# Designing a minibinder for a helical face of cyanophycinase

An arginine sits in the middle of this site, on a helical surface where charged side chains lie beside a leucine and a phenylalanine. The target is a cyanophycinase from the Bacteroidota/Chlorobiota group, and the binder is a 65-residue miniprotein. Every structure and every change in binding described here is computed, and none has been checked by experiment.

Target sequence: MNPSFRFLPLLLLSLLLAAPATAQDDRPTDSQVLFIISEVRPGTKNVGLIWGGDVADRDARMKSLARIAANLGMTLYLAEINTLTDLAEQYRRLTRQHGVEVLWVVDPGKTLDTPQGQRFLIESATKSRVPLVAPAATWVRAGAPLTVQKRDGSIQLAVNEAAAQATSLTIPEKYSATAEVLASN

Starting binder: MDKLIVLENPDGETLIVRKDEDGRQRILKKLDANGNPVDVDVDDDDVADYIEERGFEVDFVFDEQ

That arginine is the target's R92. The binder lays four strands across the site: strands 1 to 3 mainly meet the target from L84 to R96, while strand 4 also reaches Q116 to K127. Each round mutates the template, meaning the best design so far, and is compared with it.

## Round 1: K29D/E64R

The binder's K29, on strand 3, lies against the target's E89 and forms a salt bridge with it, while E64 on strand 4 only grazes Q116. The pair is predicted to destabilize the complex severely, and the template stands.

No reliable bound arrangement emerges. An aspartate facing E89 would turn attraction into repulsion, a plausible cause, though E64R may contribute.

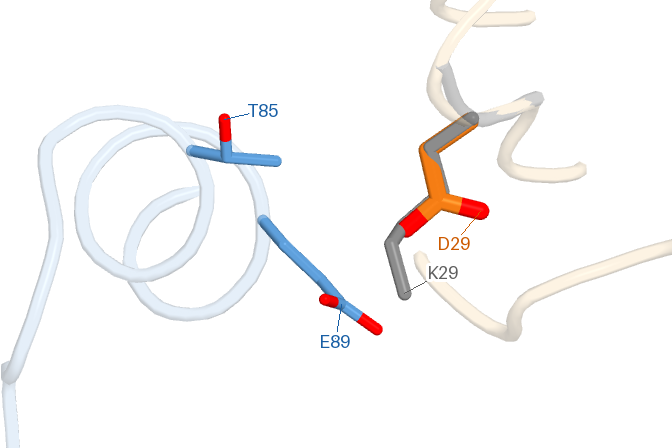
K29D near the target's T85 and E89, with the old side chain in gray, the new one in orange and target residues in blue. Throughout, dashed lines are the polar contacts of just the one model drawn; the text follows the consensus of the predictions, so the two can differ.

## Round 2: N36I/P37R

Both mutations fall in a binder loop, where N36 brushes the target's Q97 and P37 hardly reaches E89. The predicted effect is positive, and this design becomes the template.

I36 now rests on Q97, whereas R37 still makes little contact with E89. Elsewhere, the binder's I16 gains contact with E89, and K29 forms a salt bridge with the target's D86. Extra packing and a positive charge near an acidic patch could both help, but their shares cannot be separated.

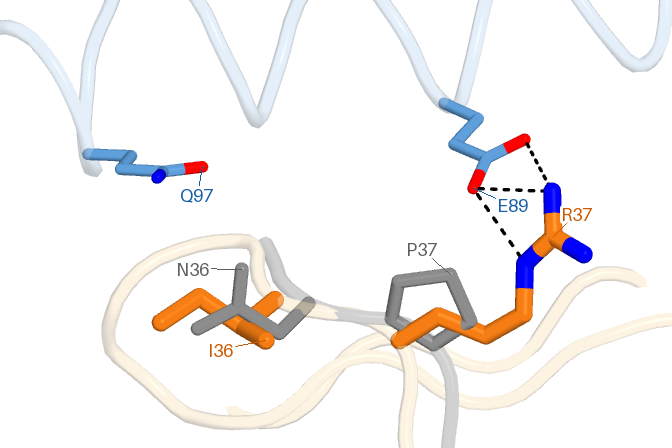
N36I and P37R with the target's E89 and Q97.

## Round 3: L28H/F62I

L28 on binder strand 3 skims the target's T85, and F62 on strand 4 nestles among L84, Q116 and F120. Together the mutations are predicted to weaken binding, so neither is kept.

H28 leans on T85, but the binder's I16 and K29 lose their contact with it. I62 retains all three neighbors, though it may fill the space less well than a ring. Either mutation could be responsible.

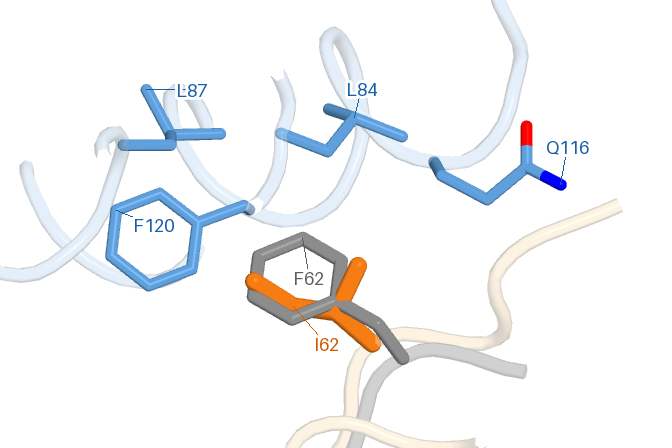
F62I among the target's L84, L87, Q116 and F120.

## Round 4: L28I

Here the binder's L28, at the fringe of the target's T85, changes alone. Predicted binding is essentially unchanged, and the template keeps leucine.

I28 is just as peripheral. The binder's I16 loses contact with the target's A88 and E89 at no evident cost, suggesting some slack in this packing.

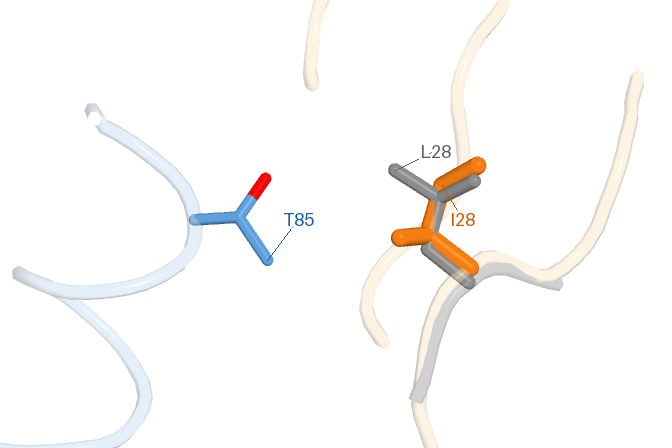
L28I beside the target's T85.

## Round 5: I16L

I16, on binder strand 2, covers the target's T85, A88 and E89. The predicted effect of moving its branch point is neutral, and isoleucine stays.

L16 touches only A88. A similarly sized hydrophobic side chain seems sufficient here, even with fewer neighbors.

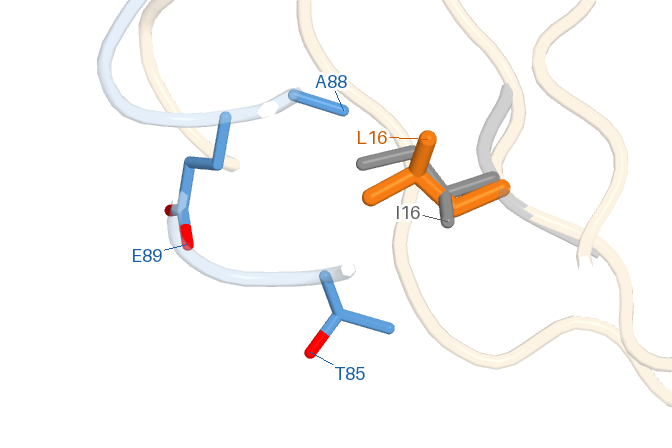
I16L facing the target's T85, A88 and E89.

## Round 6: L31H/F62M

The binder's L31, on strand 3, lies across the target's E89 and R92, while F62 sits against L84, Q116 and F120. This combination is predicted to weaken binding drastically and is discarded.

The model finds no convincing docked position, so there are no new contacts to interpret. Making one side chain more polar and the other more flexible may loosen two patches at once.

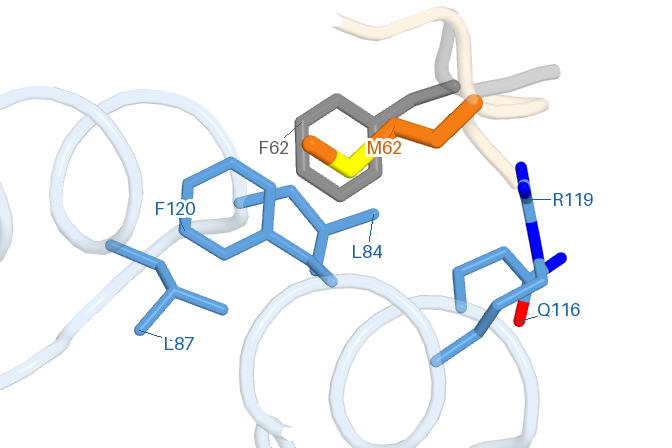
F62M with the target's L84, L87, Q116, R119 and F120.

## Round 7: F60W

F60, on binder strand 4, rests against the target's R119 and F120. Tryptophan is predicted to stabilize the complex and joins the template.

W60 keeps both neighbors and extends to E123, while the binder's T14 gains packing against R92. There are losses too: D59 gives up its salt bridge and hydrogen bond to the target's K127, and V61 its backbone hydrogen bond to R119. The broader ring probably outweighs these by covering more surface, including the long side chains of arginine and glutamate.

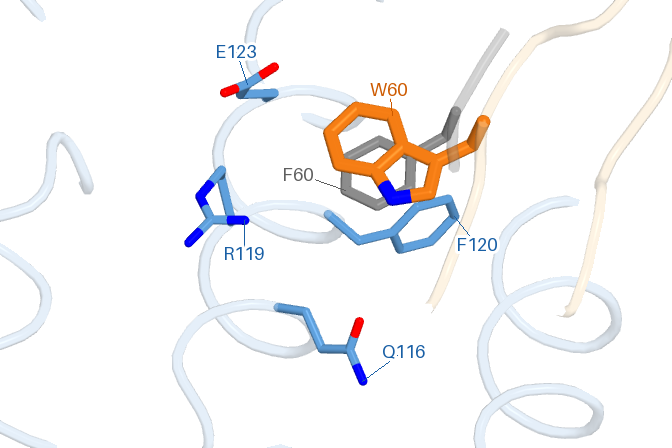
F60W with the target's Q116, R119, F120 and E123.

## Round 8: L28Q/D63Y

The binder's L28 lightly touches the target's T85, and D63 on strand 4 makes a backbone hydrogen bond to Q116. The pair is predicted to leave stability about where it was, and is not carried forward.

Q28 stays marginal, and Y63 preserves the hydrogen bond, as expected when the backbone supplies it. The binder's D59 regains its salt bridge with K127 and F62 picks up the target's L87, with no apparent benefit.

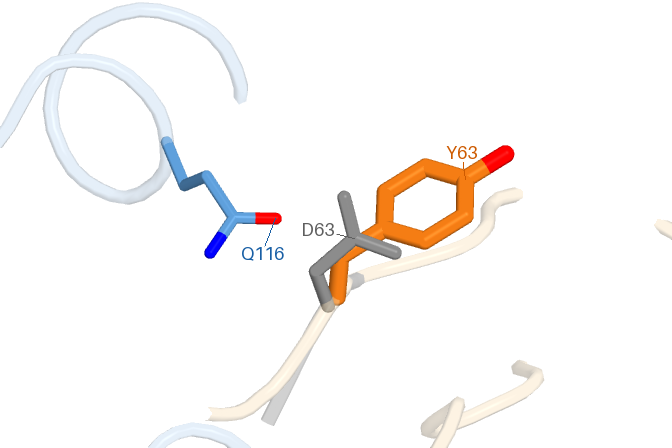
D63Y next to the target's Q116.

## Round 9: L31Y/D63Q

In the template, L31 spans the target's E89 and R92, and D63 holds Q116 through a backbone hydrogen bond. The predicted effect is strongly negative, and both original residues remain.

The binder shifts. Y31 touches only E89, although Q63 keeps its bond. The binder's G12 switches its backbone hydrogen bond from R96 to R92, L4 leaves L84, and T14 stops packing against R92, while V6 meets A88 and K29 hydrogen-bonds to T85. The bulky tyrosine is the likelier cause of the displacement, but it is not tested alone.

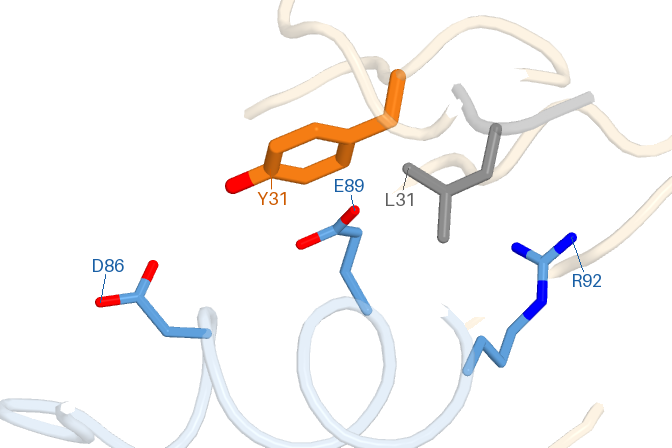
L31Y near the target's D86, E89 and R92.

## Round 10: F62L

This single mutation replaces the binder ring lodged among the target's L84, Q116 and F120. It is predicted to destabilize the complex sharply, so phenylalanine stays.

L62 reaches only F120. The neighboring D63 loses its hydrogen bond to Q116, and T14 its packing against R92. Hydrophobicity alone appears insufficient: the size and flat shape of phenylalanine probably let it bridge the two target helices.

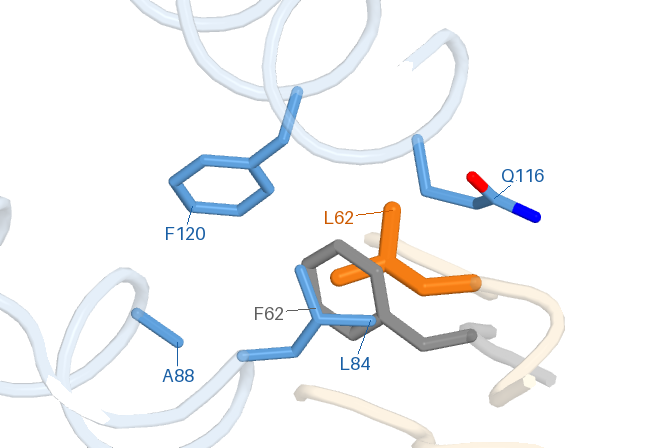
F62L among the target's L84, A88, Q116 and F120.

## Round 11: E8R/R37I

E8, on binder strand 1, forms salt bridges with the target's R92 and R96, and in the current template R37 forms one with E89. Binding is predicted to weaken greatly, and the pair is dropped.

R8 places a positive charge beside both arginines, and the binder's G12 loses its hydrogen bond to R96. I37 touches E89 but cannot pair with its charge. Repulsion at position 8 is a likely contributor, alongside the lost salt bridges at both positions.

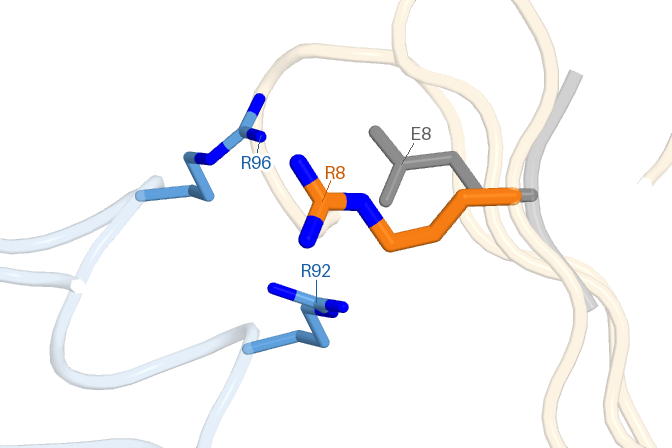
E8R facing the target's R92 and R96.

## Round 12: L31V/A33V

The binder's L31 contacts the target's E89 and R92, while A33, in the following loop, scarcely meets R96. The prediction shows no real change in binding, and the template is retained.

V31 keeps E89 but no longer reaches R92, and V33 remains peripheral. The binder's L28 settles onto T85 and R37 onto E89, which may compensate. A smaller aliphatic residue at 31 seems tolerable, at least in this pairing.

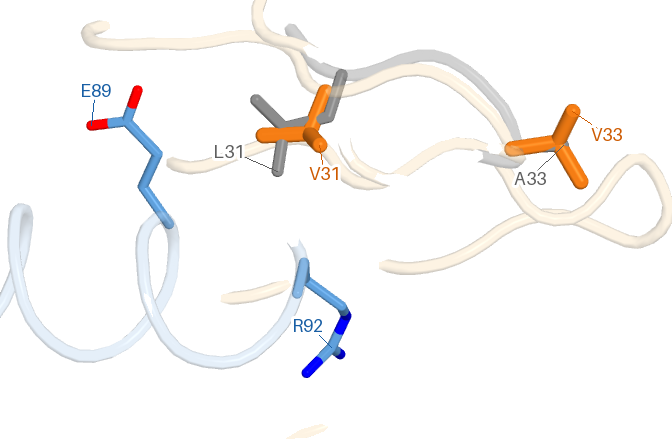
L31V and A33V with the target's E89 and R92.

## Round 13: N34S

The binder's loop residue N34 hydrogen-bonds to the target's Q97, backbone to backbone. Serine is predicted neither to strengthen nor to weaken binding appreciably, so asparagine stays.

S34 makes the same bond. Neither side chain takes part in it, which probably explains the tolerance.

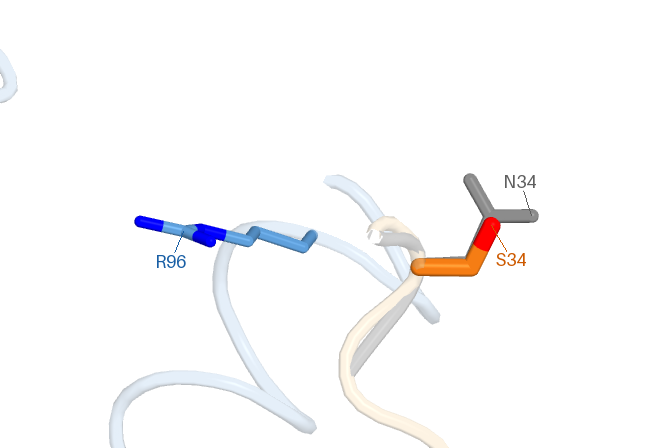
N34S near the target's R96.

## Round 14: L31G

This mutation removes the binder side chain lying over the target's E89 and R92. The predicted effect is negative, and leucine is kept.

G31 has no lasting contact with the target. The binder's L4 also leaves L84, and T14 loses its hydrogen bond to R92. Glycine probably leaves a gap and loosens the strand, whereas valine still offered some packing.

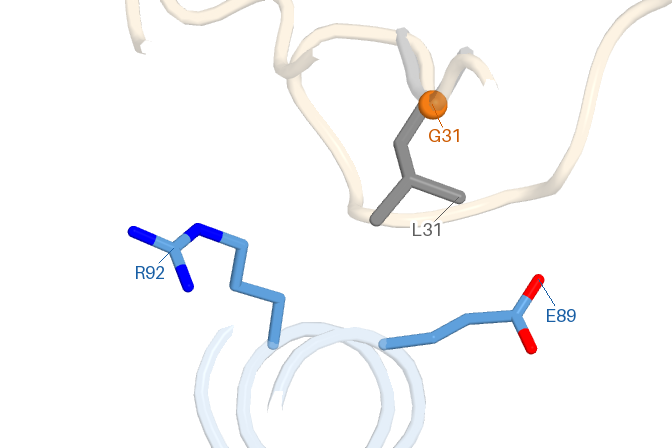
L31G opposite the target's E89 and R92.

## Round 15: F62W/D63E

On binder strand 4, F62 contacts the target's L84, Q116 and F120, and D63 makes its backbone hydrogen bond to Q116. The two mutations are predicted to destabilize the complex and are not adopted.

W62 keeps those neighbors, adds A88 and hydrogen-bonds to the backbone of Q116. E63 retains its bond, and the binder's D59 recovers its salt bridge with K127. These contacts do not explain the decline, and neither mutation is tested separately.

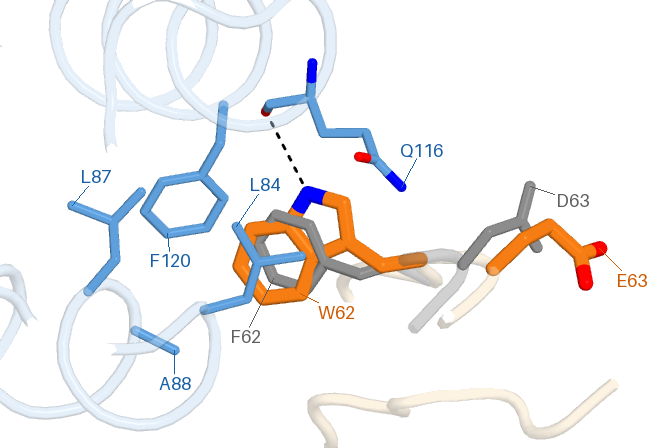
F62W/D63E with the target's L84, L87, A88, Q116 and F120.

## The final design

The best design comes from round 7 and carries N36I/P37R/F60W. It is predicted to bind much more strongly than the starting binder, with a confidently modelled interface.

Final binder: MDKLIVLENPDGETLIVRKDEDGRQRILKKLDANGIRVDVDVDDDDVADYIEERGFEVDWVFDEQ

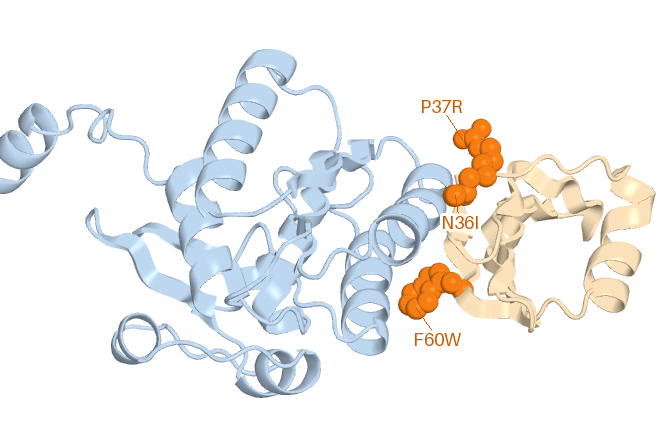
The final complex, with the target in pale blue, the binder in pale orange and side chains that differ from the start as orange spheres.

## What this target wants

The predictions favor two aromatic residues on binder strand 4: tryptophan at 60, over the target's R119, F120 and E123, and phenylalanine at 62, among L84, Q116 and F120. Leucine at 62 is very costly, and the paired designs with isoleucine, methionine or tryptophan there also fare worse.

Across the middle, they favor aliphatic side chains at binder positions 16 and 31, with I36 in the loop against the target's Q97. Avoid glycine at 31, and be wary of histidine or tyrosine there, although both appear only in pairs.

The favored charges complement the target: binder E8 and D59 face R92, with E8 also reaching R96, while K29 and R37 face E89. Both designs that reverse a charge at 8 or 29 do far worse, each with a second mutation. Binder positions 28, 34 and 63, which sit at the fringe or bond through the backbone, appear more forgiving.